The target was a bacterial DUF4288 domain-containing protein.

Target sequence: MIYRVTARFKPATAGELRRRLDDGTIAAQQPDGQEMVDSLRRAVVKDDGEVMWSERCYCQPPLTHERATILDHYFNDLTTEAIEDYQEYDGRPFMDYLDALVETPTARSDAT

Starting minibinder sequence: SMLERIRRLNAVGDRIYEPAKRIFEETGDEEALRAFVRRQLERRGQSEPLNVVYVFYSILHKIHEEAEQQ

Predicted complex (target, then binder):
Amino acid sequence: MIYRVTARFKPATAGELRRRLDDGTIAAQQPDGQEMVDSLRRAVVKDDGEVMWSERCYCQPPLTHERATILDHYFNDLTTEAIEDYQEYDGRPFMDYLDALVETPTARSDAT
Amino acid sequence: SMLERIRRLNAVGDRIYEPAKRIFEETGDEEALRAFVRRQLERRGQSEPLNVVYVFYSILHKIHEEAEQQ
Repeated sequence: MIYRVTARFKPATAGELRRRLDDGTIAAQQPDGQEMVDSLRRAVVKDDGEVMWSERCYCQPPLTHERATILDHYFNDLTTEAIEDYQEYDGRPFMDYLDALVETPTARSDAT
Repeated sequence: SMLERIRRLNAVGDRIYEPAKRIFEETGDEEALRAFVRRQLERRGQSEPLNVVYVFYSILHKIHEEAEQQ
């Protein structure tokens, strides 16, 4: 079944999640790893920092495996709603949001 | 490495899938399935709690995926 997912992202984890979306450590997880990566690459961020995407999942409750192994490390307050098909949502692309967080100098030391 | 660990756990899941599926279909009991997974990982020296969680949910997800595709 396909679900609309909403969650609050943990900004301090941006570097780790951004790297893991590309290095195969999420994608290699069976059976759901590639679906998670593909789904998060379609995600958007709303003005209040809430992240939204659609994802196929076969577990009950929805996303139980994904949460226990991956998603709870990076998100809080995850909710799901069953929907008929994949959807694209309006908002800032989550991948752009992650890139901006990684590229933003916050505590840089030029002495090193 | 994390990738090597994931691949080893995937291999265990593949190896035990059919008997694990049979247990779940016969009992309808997730805890019976989890106990079976834990025992199989114990036999292989891999029964750390996070490994049990990983393999258990990997198998459950696959069981439901196959049922929906049929």

All structures and binding effects here were predicted by computation, not measured at the bench.

The first mutant, p.Leu3Phe/p.Ile6Val, changed the binder's first helix, where Leu3 had rested against target Thr25 and Ile6 against target Thr25 and Ala28. It was predicted to impair binding severely, and the starting design remained the baseline. No reliable bound arrangement emerged. A bulkier residue beside a shortened one may have spoiled the fit around Thr25, but their effects could not be separated.

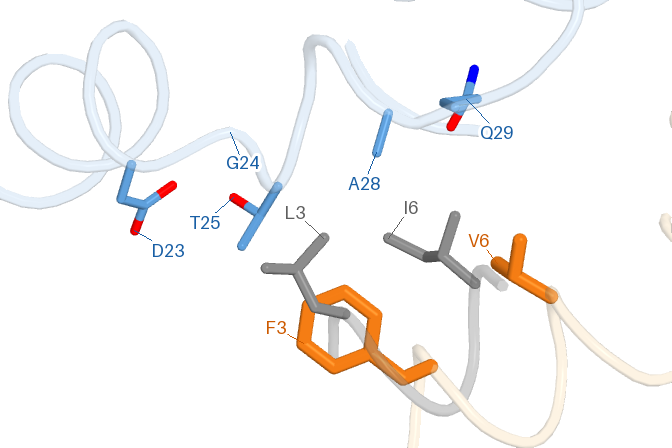
The p.Leu3Phe/p.Ile6Val mutations near target Thr25 and Ala28, with old side chains in gray, new ones in orange and target residues in blue. Each close-up shows one of several predicted models, with close polar atoms joined by dashes; the text goes by what most predictions agree on, which may be fewer bonds.

In p.Ser47Pro/p.Glu65Lys, binder Ser47 lay in a loop with no lasting target contact, while Glu65, on the third helix, had leaned on target Tyr58. The pair was predicted to improve binding greatly and became the baseline. Pro47 stayed clear of the target, whereas Lys65 kept the Tyr58 contact and formed a salt bridge with target Asp32. Binder His61 also gained hydrogen bonds to target Asp32 and His65. Swapping a negative charge for a positive one beside an aspartate was the likely benefit, though proline might also have stiffened the loop.

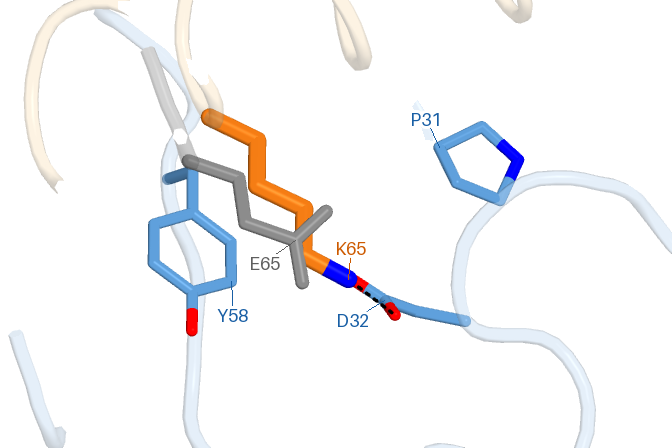
The p.Glu65Lys mutation beside target Pro31, Asp32 and Tyr58.

The mutation p.His64Arg replaced a third-helix histidine that had only grazed target Tyr58 and Gln60. A large impairment of binding was predicted. Arginine brushed the same residues and target Cys59, and binder Lys62 settled against target Pro31, but binder His61 lost its hydrogen bond to target His65. The longer side chain may have unsettled its neighbors without gaining a firm contact itself.

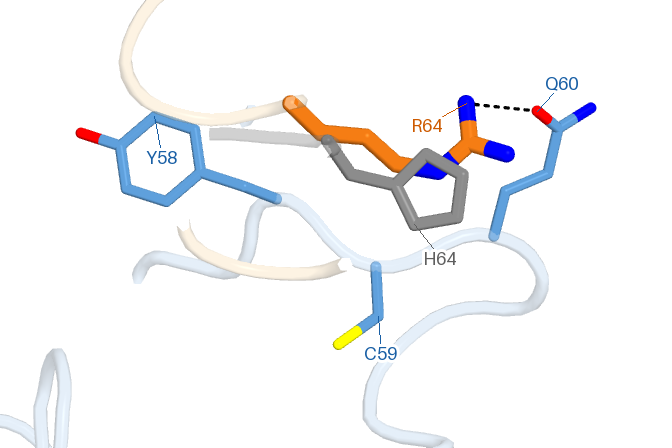
The p.His64Arg mutation with target Tyr58, Cys59 and Gln60.

Binder Ser58, also on the third helix, had hydrogen-bonded to the backbone of target Gln30. Its mutation, p.Ser58Trp, was predicted to impair binding sharply. Tryptophan lay against Gln30 without that bond, suggesting that a large ring could not stand in for a small hydroxyl close to the target's main chain.

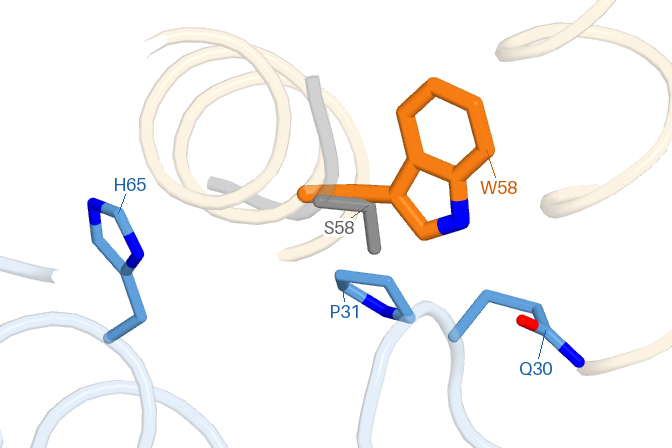
The p.Ser58Trp mutation near target Gln30, Pro31 and His65.

Next, p.Ser58Thr/p.Lys62Met changed the same Gln30-bonded serine along with binder Lys62, which had lightly touched target Pro31. This mutant was predicted to impair binding, though less than the tryptophan had. Thr58 kept the hydrogen bond and added contact with Gln30, and Met62 rested on Pro31. These contacts did not explain the setback.

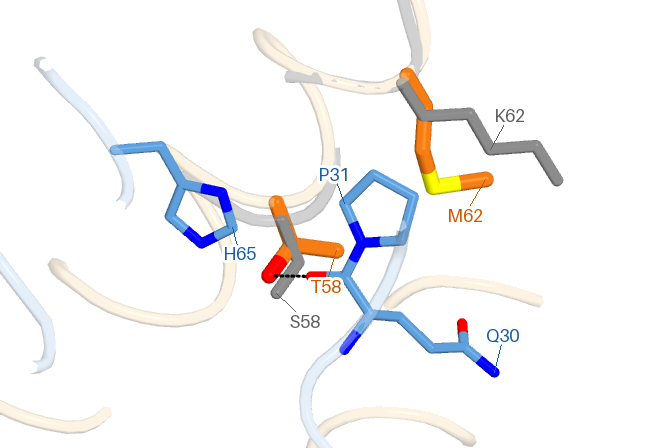
The p.Ser58Thr/p.Lys62Met pair with target Gln30, Pro31 and His65.

The mutant p.Tyr54Thr/p.Glu68Thr altered two widely spaced third-helix residues. Binder Tyr54 had contacted target Gln29 and hydrogen-bonded to the Gln30 backbone, while binder Glu68 had contacted target Tyr58 and hydrogen-bonded to the target's Met1 backbone. Binding was predicted to be greatly impaired, and the complex could not be modelled with confidence. Threonine was probably too short to reach the former partners at one or both sites.

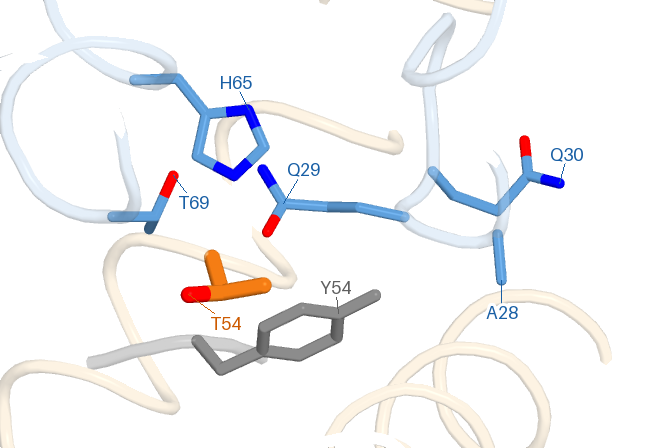
The p.Tyr54Thr mutation among target Gln29, Gln30, His65 and Thr69.

Before p.His61Tyr/p.Lys65Glu, binder His61 had nestled among target Pro31, Asp32, Tyr58, Cys59 and His65, hydrogen-bonding to Asp32 and His65, and binder Lys65 had paired with Asp32. The combination was predicted to impair binding heavily. Tyr61 kept most of those neighbors and reached target Cys57 but made neither hydrogen bond, while Glu65 retained only target Tyr58. Losing the polar interactions around Asp32 was a plausible cause.

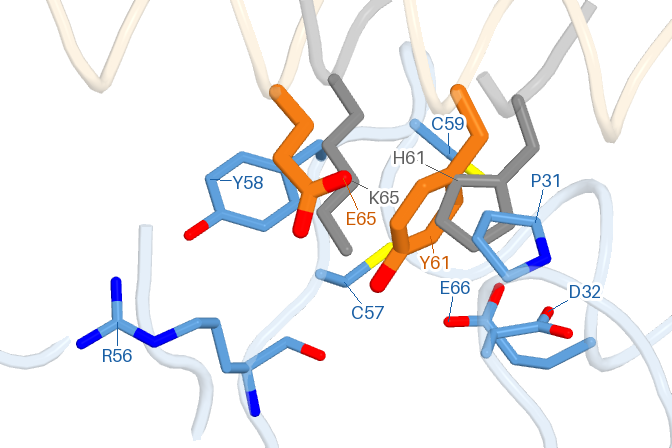
The p.His61Tyr/p.Lys65Glu pair with target Pro31, Asp32, Cys57, Tyr58 and Cys59.

On the first helix, p.Leu3Glu/p.Asn10Glu replaced the leucine lying on target Thr25 and an asparagine that had touched target Gln30 and hydrogen-bonded to the Ala28 backbone. The prediction was a severe impairment of binding, with no dependable placement of the binder. Glutamate's charged side chain could offer neither leucine's nonpolar surface nor asparagine's hydrogen-bond donor, and either shortfall might have mattered.

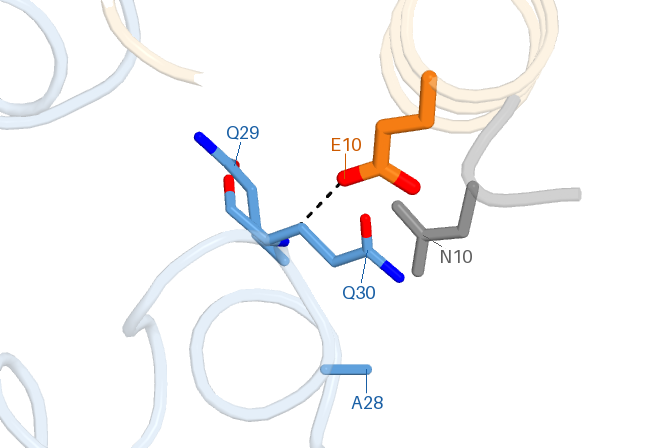
The p.Asn10Glu mutation beside target Ala28, Gln29 and Gln30.

With p.His61Met/p.Lys65His, the binder histidine bonded to target Asp32 and His65 was again changed together with the lysine paired to Asp32. These mutations were predicted to impair binding strongly. Met61 touched target Pro31, Asp32, Cys59 and His65 without hydrogen bonds, and the binder's new histidine reached only target Tyr58. Binder Tyr54 picked up target Thr69, but packing apparently did not make up for the missing bonds and salt bridge.

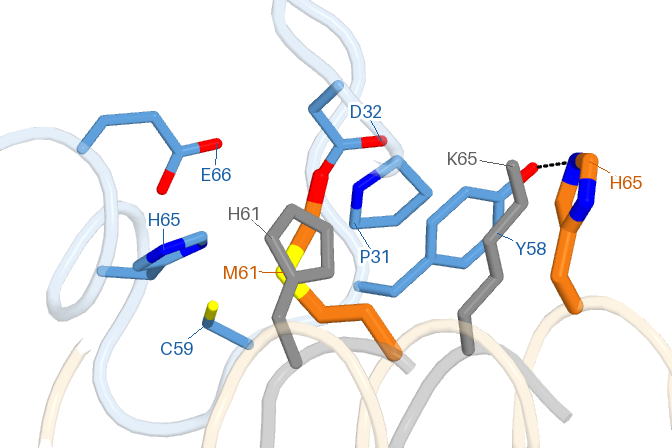
The p.His61Met/p.Lys65His pair among target Pro31, Asp32, Tyr58, Cys59 and His65.

The pair p.Tyr57Arg/p.Glu68Asp replaced a third-helix tyrosine lying across target Thr64, His65 and Ala68, and the glutamate that had reached target Met1 and Tyr58. It was predicted to impair binding drastically. No trustworthy complex was obtained. Arginine may have been a poor substitute for the aromatic ring, or aspartate too short to reach Met1.

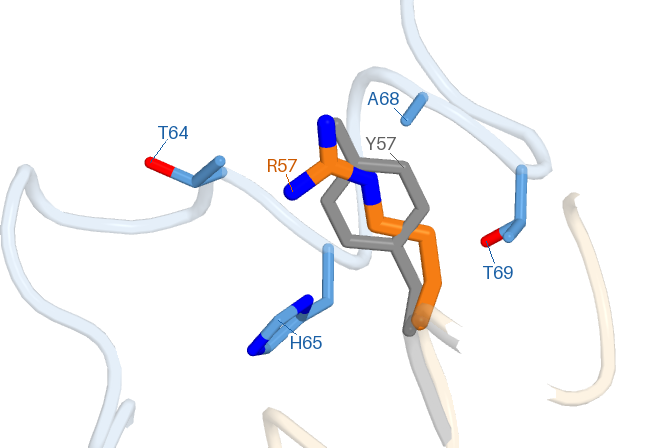
The p.Tyr57Arg mutation with target Thr64, His65, Ala68 and Thr69.

Near the binder's C-terminus, p.Lys65Gly/p.Gln69Gly replaced the lysine contacting target Asp32 and Tyr58 and a glutamine that had skimmed the same tyrosine. Predicted binding was greatly impaired. Neither glycine held a steady contact. The vanished salt bridge was a likely reason, and two flexible glycines may also have frayed the end of the helix.

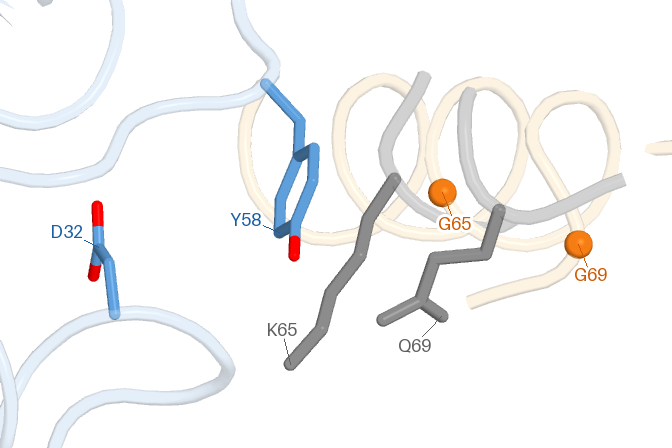
The p.Lys65Gly/p.Gln69Gly pair near target Asp32 and Tyr58.

The mutant p.Met2Ser/p.His61Trp involved both contacting helices: binder Met2 had lain against target Arg20 and Thr25, and His61 had bonded to target Asp32 and His65. It was predicted to impair binding severely. Ser2 scarcely reached Thr25, and Trp61 touched target Pro31, Asp32, Tyr58 and Cys59 without hydrogen bonds. Binder Asn10 and Tyr54 gained hydrogen bonds to target Gln30 and His65, respectively, but binder Ser58 lost its bond and Lys65 its salt bridge. The bulky ring may have shifted the helix, while serine left less surface for packing.

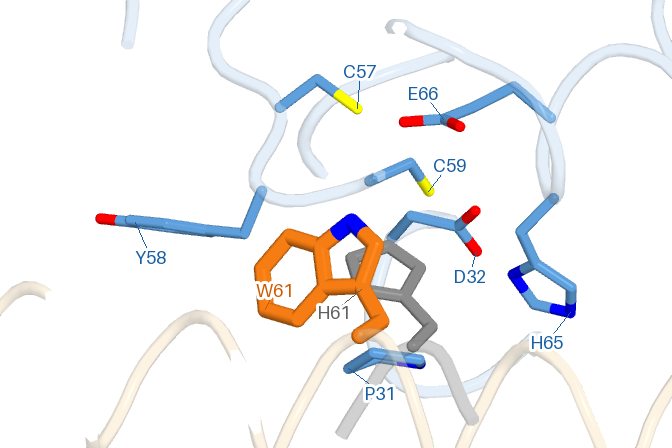
The p.His61Trp mutation among target Pro31, Asp32, Tyr58, Cys59 and His65.

The single mutation p.Leu3Lys changed the binder leucine that had rested on target Thr25. Binding was predicted to be sharply impaired, and the binder's placement became uncertain. This small contact seemed to need a nonpolar side chain, although leucine might also have supported the binder's own fold.

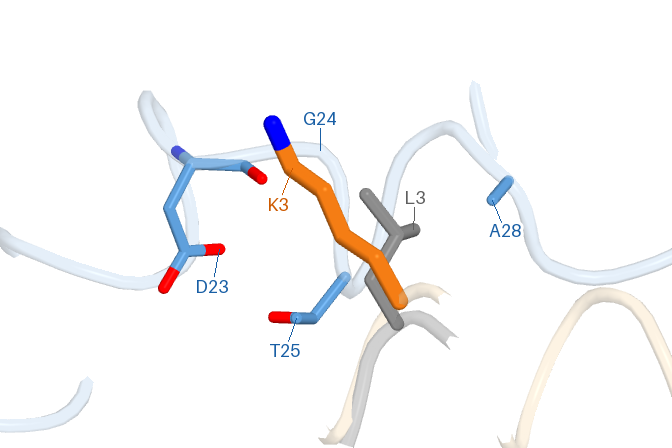
The p.Leu3Lys mutation, overlaid on the baseline's pose, near target Asp23, Gly24, Thr25 and Ala28.

In p.His61Asn, only the binder histidine bonded to target Asp32 and His65 was changed. This was predicted to impair binding. Asparagine still touched target Pro31 and hydrogen-bonded to target His65, but no longer reached Asp32, Tyr58 or Cys59. The smaller amide probably reproduced part of histidine's polar role while filling less of the site.

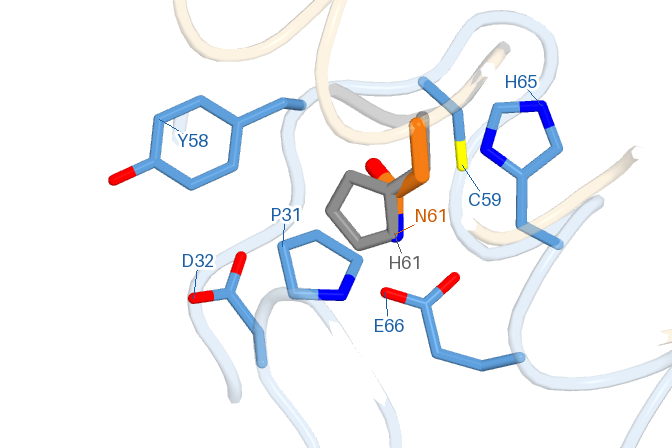
The p.His61Asn mutation with target Pro31, Asp32, Tyr58, Cys59 and His65.

Two binder lysines were replaced in p.Lys62Arg/p.Lys65Ala, the first having grazed target Pro31 and the second having paired with target Asp32. Together the mutations were predicted to impair binding greatly. Arg62 remained at the edge of Pro31, and Ala65 kept only target Tyr58. Binder His61 lost its bond to Asp32, and binder Leu3 its contact with target Thr25. The missing salt bridge was the likeliest cause.

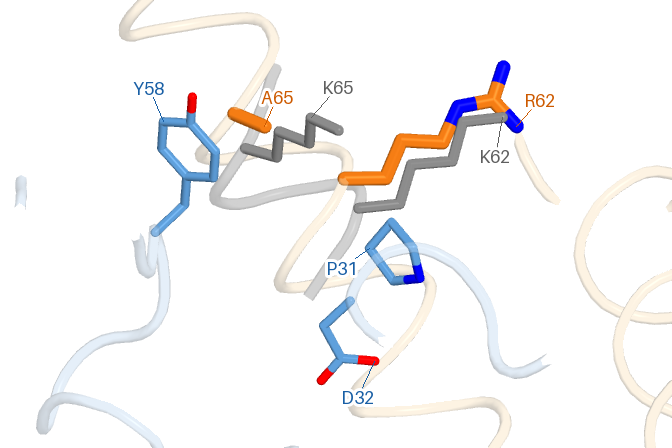
The p.Lys62Arg/p.Lys65Ala pair beside target Pro31, Asp32 and Tyr58.

The mutant p.Ile6Val/p.His61Tyr changed the isoleucine resting on target Ala28 and the histidine bonded to target Asp32 and His65. Impaired binding was predicted. Val6 kept Ala28, and binder Asn10 gained a bond to the target's Gln30 backbone. Tyr61 retained histidine's neighbors but neither hydrogen bond, and binder Lys65 lost its salt bridge, perhaps crowded out by the larger ring.

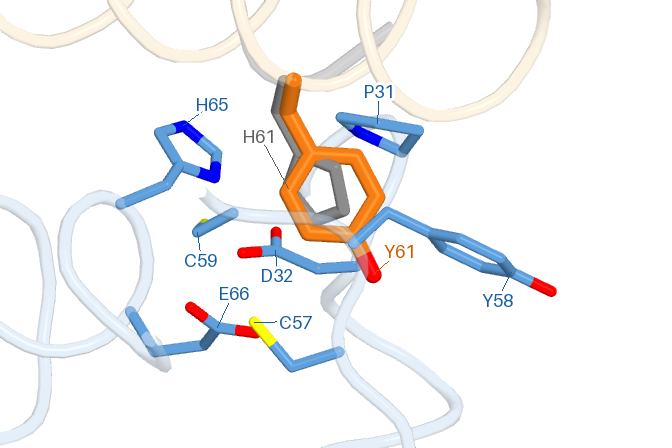
The p.His61Tyr mutation among target Pro31, Asp32, Tyr58, Cys59 and His65.

Then p.Lys62Arg replaced the binder lysine that had brushed target Pro31. It was predicted to improve binding and joined the baseline. Arginine touched Pro31 just as lightly, and binder His61 lost its hydrogen bond to target Asp32, so the contacts did not explain the gain. The result did point to alanine as the harmful half of p.Lys62Arg/p.Lys65Ala.

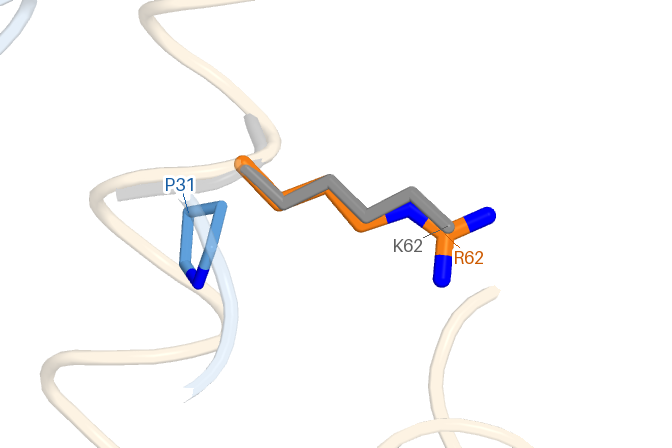
The p.Lys62Arg mutation beside target Pro31.

Before p.Tyr54Leu/p.His64Tyr, binder Tyr54 had lain on target Gln29 and bonded to the Gln30 backbone, while binder His64 had skimmed target Tyr58 and Gln60. The mutant was predicted to impair binding heavily. Leu54 touched target Thr69 instead, Tyr64 met target Cys59, and binder Ser58 lost its own bond to Gln30. Releasing that stretch of target backbone probably outweighed the new packing.

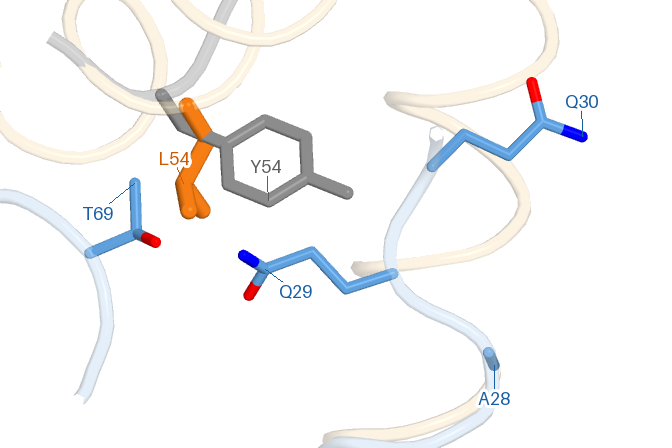
The p.Tyr54Leu mutation near target Ala28, Gln29, Gln30 and Thr69.

In p.Asp14Glu/p.Ser58Asp, the binder's first-helix Asp14 had scarcely touched target Gln30, and Ser58 had bonded to that residue's backbone. A large impairment of binding was predicted. Glu14 held no lasting contact, Asp58 lay against Gln30 without the bond, and binder Arg62 settled on target Pro31. A charged aspartate lacks serine's hydrogen-bond donor, which may have been the problem.

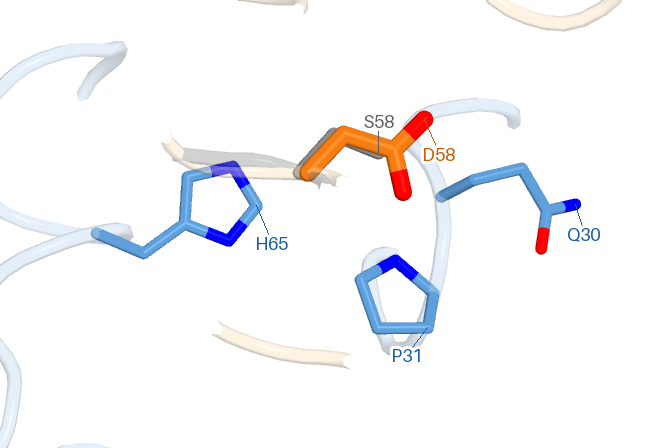
The p.Ser58Asp mutation with target Gln30, Pro31 and His65.

The best design was p.Ser47Pro/p.Lys62Arg/p.Glu65Lys, predicted to improve binding greatly over the start, with a confidently modelled interface.

Final sequence: SMLERIRRLNAVGDRIYEPAKRIFEETGDEEALRAFVRRQLERRGQPEPLNVVYVFYSILHRIHKEAEQQ

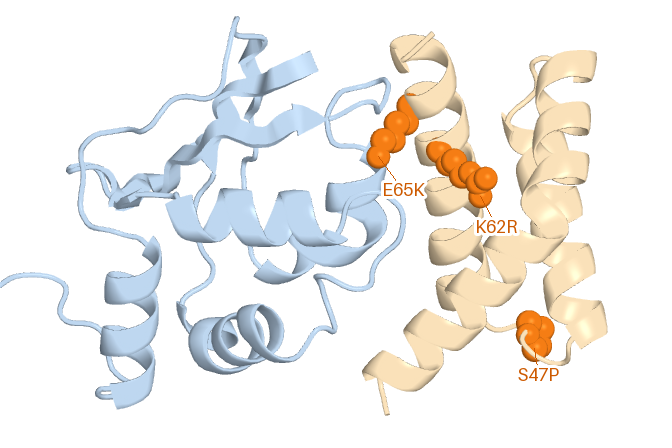
The final complex, with the target in pale blue, the binder in pale orange and the side chains of p.Ser47Pro/p.Lys62Arg/p.Glu65Lys as orange spheres.

The predictions favored a binder whose third helix carried most of the interface: a positive Lys65 opposite target Asp32, a compact, hydrogen-bonding His61 among target Pro31, Cys59 and His65, and Tyr54 and a small Ser58 bonded to the target's Gln30 backbone. Arginine was preferred to lysine at binder position 62. The binder's aromatic Tyr57 and long Glu68 were also retained, though changed only in double mutants. On its first helix, the favored pattern was nonpolar Met2, Leu3 and Ile6 around target Thr25, with Asn10 bonded to the target's Ala28 backbone. The predictions argued against charge at binder position 3, bulk or an acid at 58, replacing histidine at 61, arginine at 64 and giving up the salt bridge at 65.